A surface that mixes hydrophobic side chains with exposed loop backbone poses a double problem: a binder must cover the nonpolar groups while offering hydrogen bonds to the peptide groups it shields from water. The site considered here, on a VRR-NUC domain-containing protein, was of this kind, and the binder was a nanobody. Nothing was assayed; all structures and effects on binding were predicted by a model.

Target sequence: MDYGVTSIKVIYKKSLKTLKNKSKKSFRNDLRRGYPSFKSLMERENMREKAIEKKLVQAVKAAGGIAPKFTSPGFDGMPDRIILLPGGHMGFAEVKAPGEKPRPLQLARHRILRGLGFRVYVLDDERQIGGILDEIRTT

Starting nanobody: QLQLVESGGGLVQAGGSMRLSCAASGTFKIVYMGWHRQAPGKQRELVAKITGESITYDDSVKGRFTISRDNTKNTVYLQMNSLKVEDTAVYYCAAIVVKEVATIYWGQGTQVTVSS

Structure prediction before any mutation:
Amino acid sequence: MDYGVTSIKVIYKKSLKTLKNKSKKSFRNDLRRGYPSFKSLMERENMREKAIEKKLVQAVKAAGGIAPKFTSPGFDGMPDRIILLPGGHMGFAEVKAPGEKPRPLQLARHRILRGLGFRVYVLDDERQIGGILDEIRTT
Amino acid sequence: QLQLVESGGGLVQAGGSMRLSCAASGTFKIVYMGWHRQAPGKQRELVAKITGESITYDDSVKGRFTISRDNTKNTVYLQMNSLKVEDTAVYYCAAIVVKEVATIYWGQGTQVTVSS
């Protein structure tokens, strides 16, 4: 599923549909007067990413683990978090807003990590979290 | 900062044995310790790891290599038996430490050379 710009357009279309039974003139006046700037829309997508990240952290804690932020000094583009579950099971998670894909540098880093024997997941939908944790438990 | 000190590398004849050590300085909680290796012209790859109580080996070393840990010294060992020329590589210790964030640290590497 292609997110990102498409997700912004879908949200925009839903906003238009939600304004049913209002005068079309009134709705178009609202559009003209002050729909959020592109910067404001990108900030909303960042907040959706953070909401998914928060749900990941909560789900990992509920499973008895921790999901701290991950750092690798000198290496840009590394995944946002490492998932650590009881029994020493682990994986990396790259969290994205719905429909967003990893940047080219992030994809290159994911390939390196997988070559080193680590599992790396791209998480752009909270419904993926359960399956990711189940898969990590099998390592 | 965590420091990883590798020791035990060198030259060995095929069929021989060698033990690598990796000592982590400090009092940090270490959630991952592992050995990786990089042969000439190849990418660095996993050899063996300890994550919590779980131990994992690459298929190419199963039955020949043994990873172990001394928790009282924050030290991990790699016992390498029945060495083959294909095992020639620079061996790197890696550790993941968790404080406010998780950080991976690498040792400087130790050369293992297996001659026929």

Residues are numbered sequentially along each chain, not by an antibody scheme. In the starting complex, the nanobody's CDR3 ran along the target loop from P68 to P73. CDR1 and CDR2 lay against target L84, G88, M90 and F118, while framework side chains reached target L116 and F118. Each trial made one substitution in the template, the best design at that point, and was judged against it.

The first trial made S54I, and predicted binding improved. The CDR2 serine had only grazed target G87 and T139, whereas isoleucine rested against G87, G88 and H89. Glycines leave their backbone accessible, and a larger nonpolar side chain probably covered it better. Elsewhere, binder K49 gained a hydrogen bond to the backbone of target G117, and binder H36 lost contact with target F118. This variant became the template.

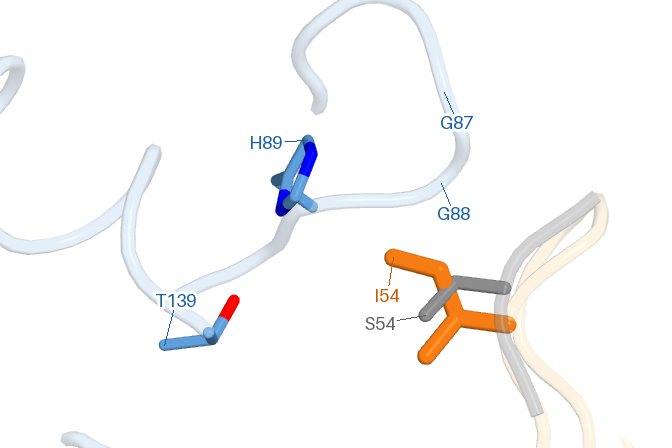
S54I beside target G87, G88, H89 and T139, with the old side chain in gray, the new one in orange and target residues in blue. The close-ups each come from a single predicted structure, whose polar contacts are dashed; some don't hold up in repeat predictions, and the text doesn't count them.

Computationally, the binder carrying K49A bound very unfavorably compared with the template. Alanine removed the CDR2 amino group that had bonded to the backbone of target G117, and no reliable bound arrangement emerged. The loss suggested that this polar link helped to locate the nanobody, and lysine was kept.

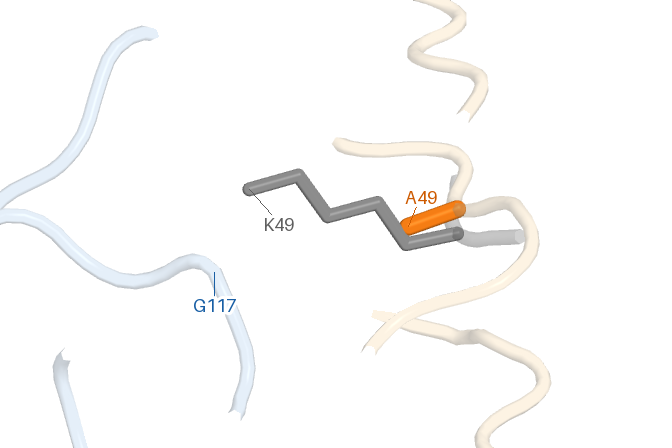
K49A with target G117.

After K49Y, modelled binding of the target also deteriorated sharply, and the complex could not be placed with confidence. Tyrosine can donate a hydrogen bond, but its rigid ring probably could not present the donor to target G117 as the flexible lysine had. It also lacked the positive charge. The template was unchanged.

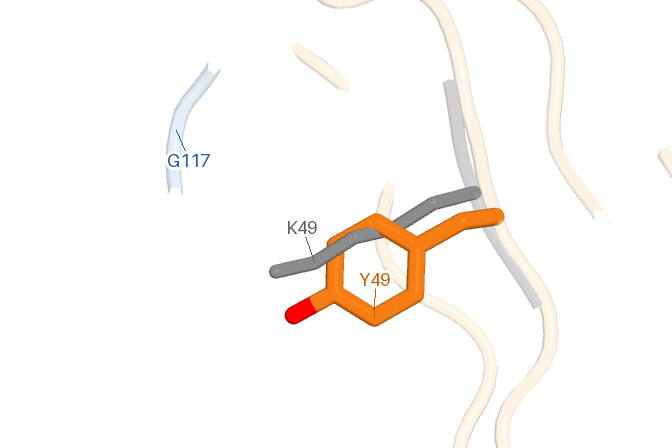
K49Y with target G117.

For V98L, the predicted effect on binding was favorable. In CDR3, valine had touched target P68; leucine kept that contact and extended to I66. Its additional carbon plausibly let it span both nonpolar side chains. Although packing was lost between binder V101 and target T71, and between binder A102 and target F70, the substitution was carried forward alongside S54I.

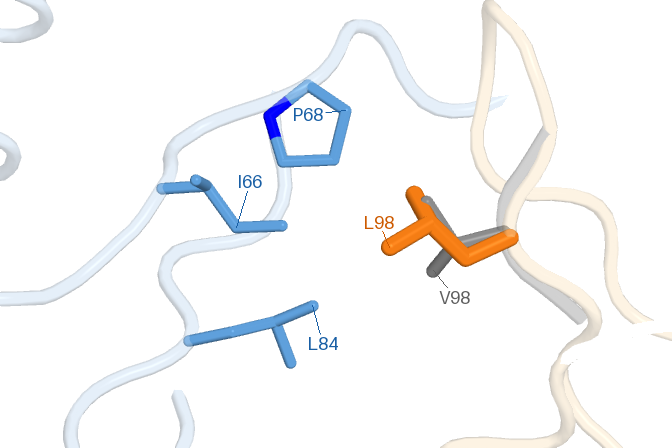
V98L among target I66, P68 and L84.

The model indicated that E53T left the strength of the interface about the same. The main chain of this CDR2 glutamate had been hydrogen-bonded to that of target G87, which threonine merely brushed. Neither that bond nor the negative charge therefore seemed essential. With no clear gain, the template retained E53.

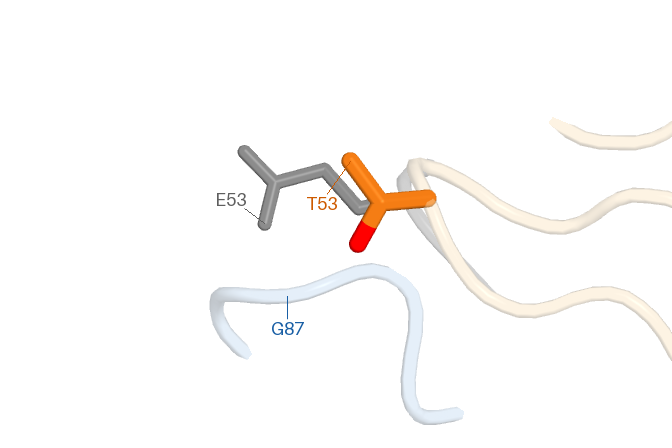
E53T next to target G87.

Versus the template, the A102V variant was predicted to be much the weaker binder. The CDR3 alanine had paired its backbone with those of target K69 and T71, but valine yielded no dependable complex. Such pairing draws two chains close together, and a branched side chain may have been too bulky for the space. Alanine stayed.

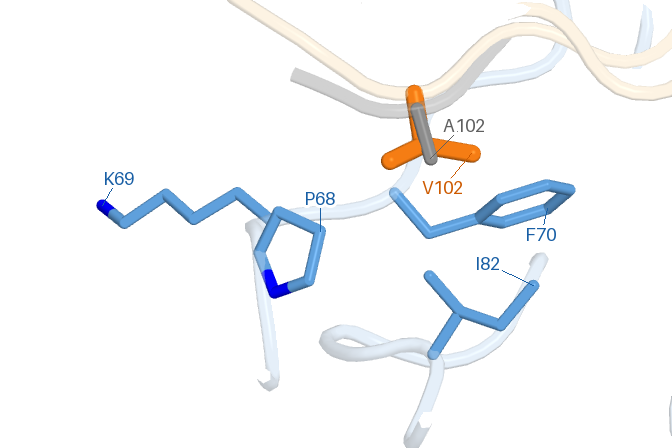
A102V with target P68, K69, F70 and I82.

With Y32F, computed binding worsened greatly. The CDR1 tyrosine had lain against target M90 and F118, and with phenylalanine the model found no convincing binding mode. Only a hydroxyl had been removed, and no hydrogen bond from it to the target had been evident, so the contacts did not explain the loss. The substitution was set aside.

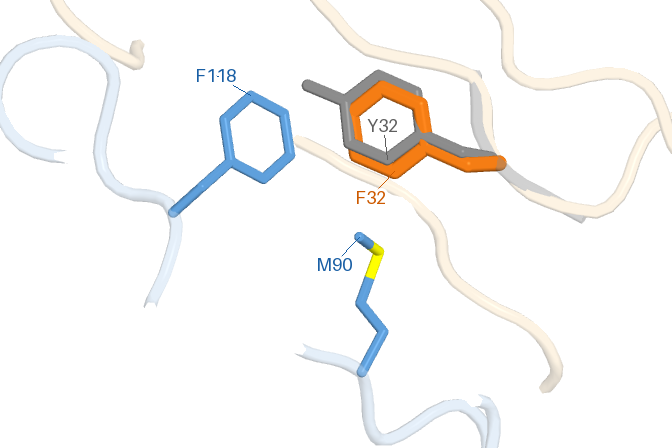
Y32F beside target M90 and F118.

The binder carrying the reversion I54S bound far less favorably than the template in the calculation. Isoleucine had covered target G87, G88 and H89, whereas serine reached only G88. Renewed contact between binder V101 and target T71 did not compensate. The result again pointed to the value of broad coverage at this CDR2 position, and I54 was retained.

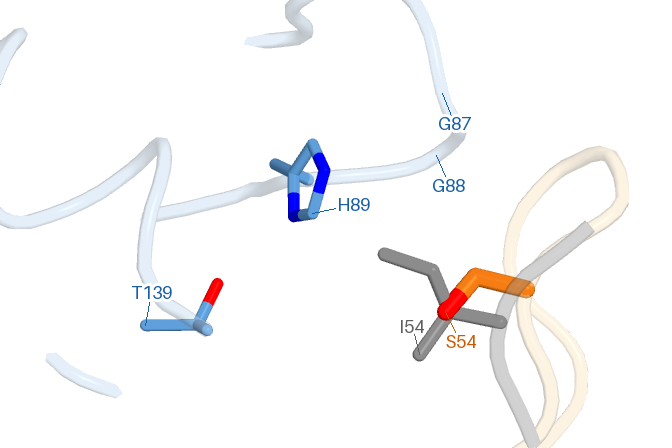
I54S beside target G87, G88, H89 and T139.

Following E53G, predicted binding deteriorated markedly. Glycine lost the backbone bond to target G87 and made no lasting contact of its own. Binder K49 and T51 also lost their hydrogen bonds to target G117 and G88, respectively, and binder I96 parted from target F118. Since threonine had been tolerated without the G87 bond, the likelier cause was that glycine made CDR2 too flexible. The template stood.

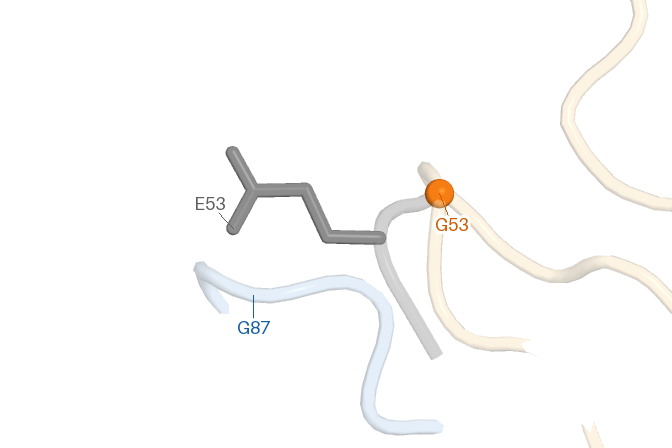
E53G next to target G87.

For T103S, the computed effect was strongly unfavorable. Serine preserved the hydrogen bond from this CDR3 position to target T71 but, lacking threonine's methyl group, no longer leaned on P73. The links from binder K49, T51 and I96 to target G117, G88 and F118 were lost as well. The methyl may thus have helped to seat the nanobody as a whole, and threonine was kept.

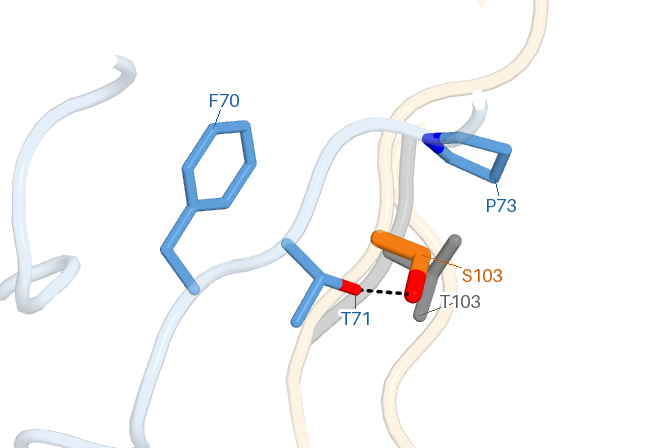
T103S with target F70, T71 and P73.

According to the model, T51Q strengthened the interface with the target. Glutamine did what threonine had done in CDR2, bonding to the backbone of target G88 and lying against G88 and M90. The new contact appeared elsewhere, between binder L98 and target L84. A small adjustment of the overall fit was a possible cause, since the local contacts alone did not account for the gain. Q51 joined I54 and L98 in the template.

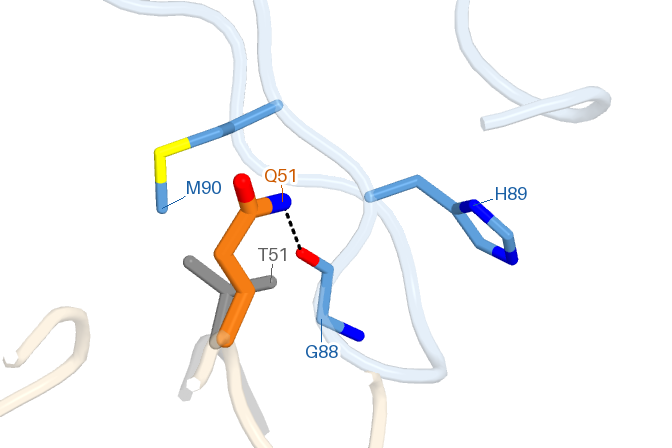
T51Q with target G88, H89 and M90.

Tried against this new template, the Y32F variant was again expected to be far the weaker binder. Tyrosine had still rested on target M90 and F118, and phenylalanine again gave no trustworthy placement. The change at position 51 had not relieved the sensitivity in CDR1, so Y32 remained.

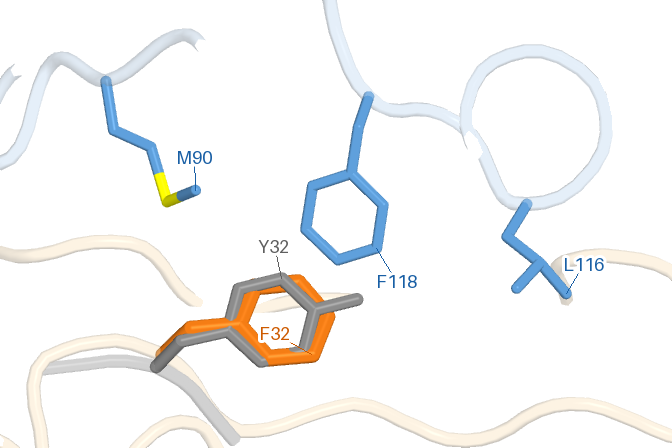
Y32F among target M90, L116 and F118.

With I104L, predicted binding held. Leucine kept the contact with target F70 and the main-chain hydrogen bond to T71, while giving up isoleucine's contact with S72. This CDR3 position apparently accepted either branching pattern, as is reasonable where the hydrogen bond belongs to the backbone and both side chains can meet an aromatic ring. The template kept I104.

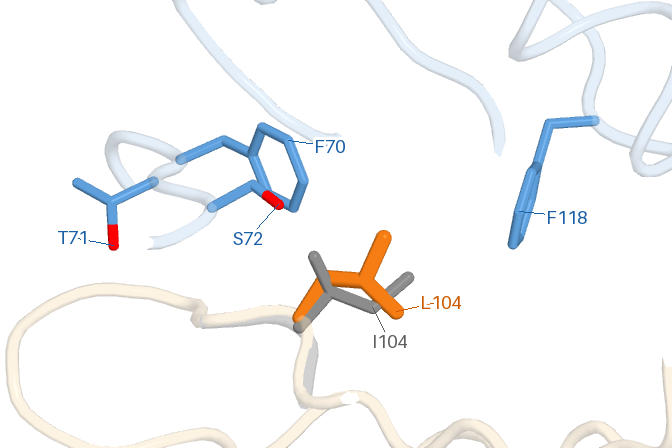
I104L with target F70, T71, S72 and F118.

Computationally, the binder carrying Y32M bound comparably to the template. Methionine maintained contact with target F118 but not M90, which binder V31 now touched. Binder L46 and K49 also gained packing against target L116 and G117, respectively. A flexible nonpolar chain may have allowed compensation that the rigid phenylalanine did not. Neither ring nor hydroxyl was strictly required, but the substitution was not adopted.

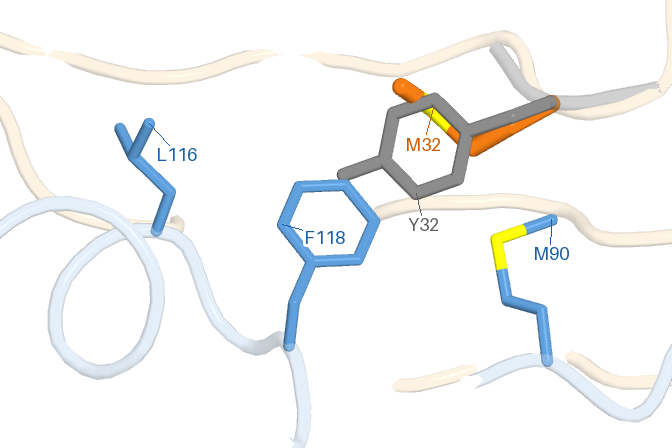
Y32M among target M90, L116 and F118.

After I54R, modelled binding remained comparable. In this template, isoleucine had contacted target G88, H89 and T139; arginine lay along G87, G88 and H89 and hydrogen-bonded to the backbone of T139. Its aliphatic stem probably supplied the coverage that serine could not. The added bond brought no net advantage, and I54 stayed.

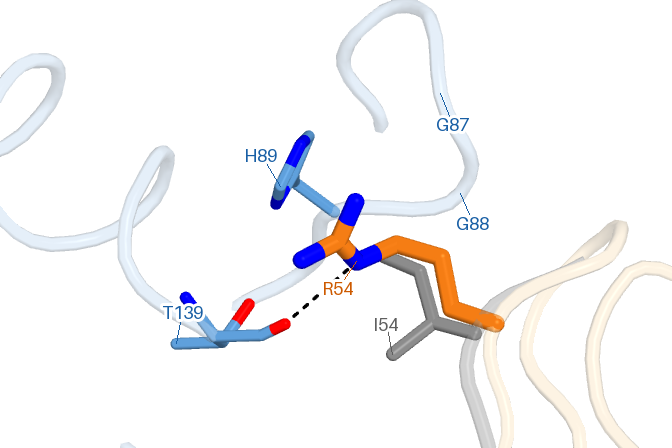
I54R beside target G87, G88, H89 and T139.

For Y32N, the prediction was strongly unfavorable, with no credible bound structure. A short polar amide was presumably a poor replacement for tyrosine against target M90 and F118. Polarity could not be the whole account of this position, however, because phenylalanine had also failed where methionine was tolerated. Tyrosine was retained.

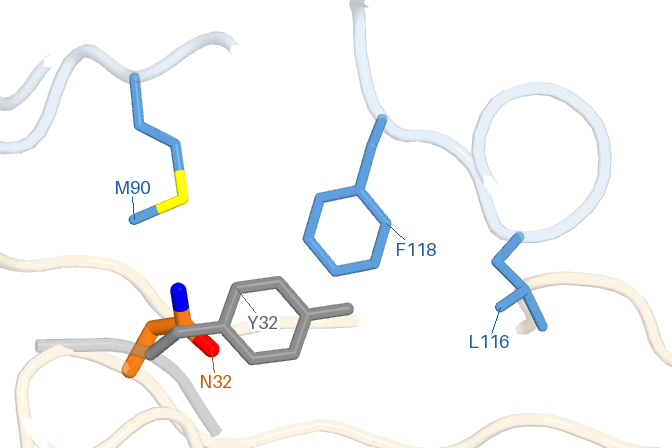
Y32N, laid onto the earlier design's pose, with target M90, L116 and F118.

The best design in the series carried T51Q+S54I+V98L and ranked far above the starting nanobody in predicted binding.

Final nanobody: QLQLVESGGGLVQAGGSMRLSCAASGTFKIVYMGWHRQAPGKQRELVAKIQGEIITYDDSVKGRFTISRDNTKNTVYLQMNSLKVEDTAVYYCAAIVLKEVATIYWGQGTQVTVSS

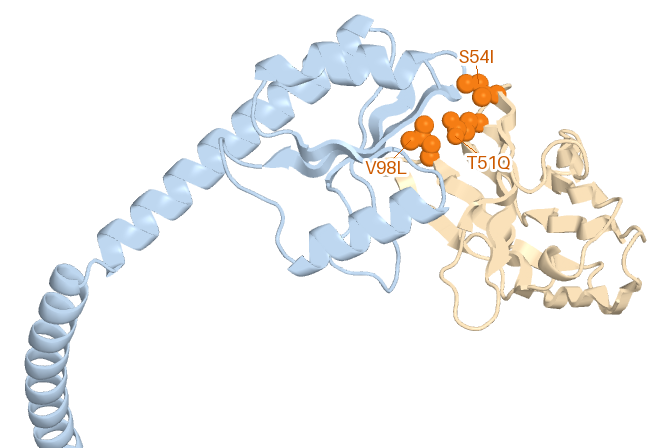
The whole final complex, with the target in pale blue, the binder in pale orange and the T51Q+S54I+V98L side chains as orange spheres.

Taken together, the predictions favored a binder that hydrogen-bonded to the target's loop backbone and covered the nonpolar surface beside it. In CDR3, this meant a small alanine at 102 pairing with target K69 and T71, and a threonine at 103 engaging both T71 and P73. Leucine at 98 reached across target I66, P68 and L84, while either isoleucine or leucine at 104 served against F70.

In CDR2, the predictions favored lysine at 49 and glutamine at 51 for the backbones of target G117 and G88, glutamate or threonine at 53, and a substantial side chain, isoleucine or arginine, at 54. In CDR1, tyrosine or methionine at 32 suited target F118. Framework H36, R44 and W106 met target L116, although their contributions were not tested. The changes to avoid were added bulk at 102, serine at 54 or 103, glycine at 53, alanine or tyrosine at 49, and phenylalanine or asparagine at 32.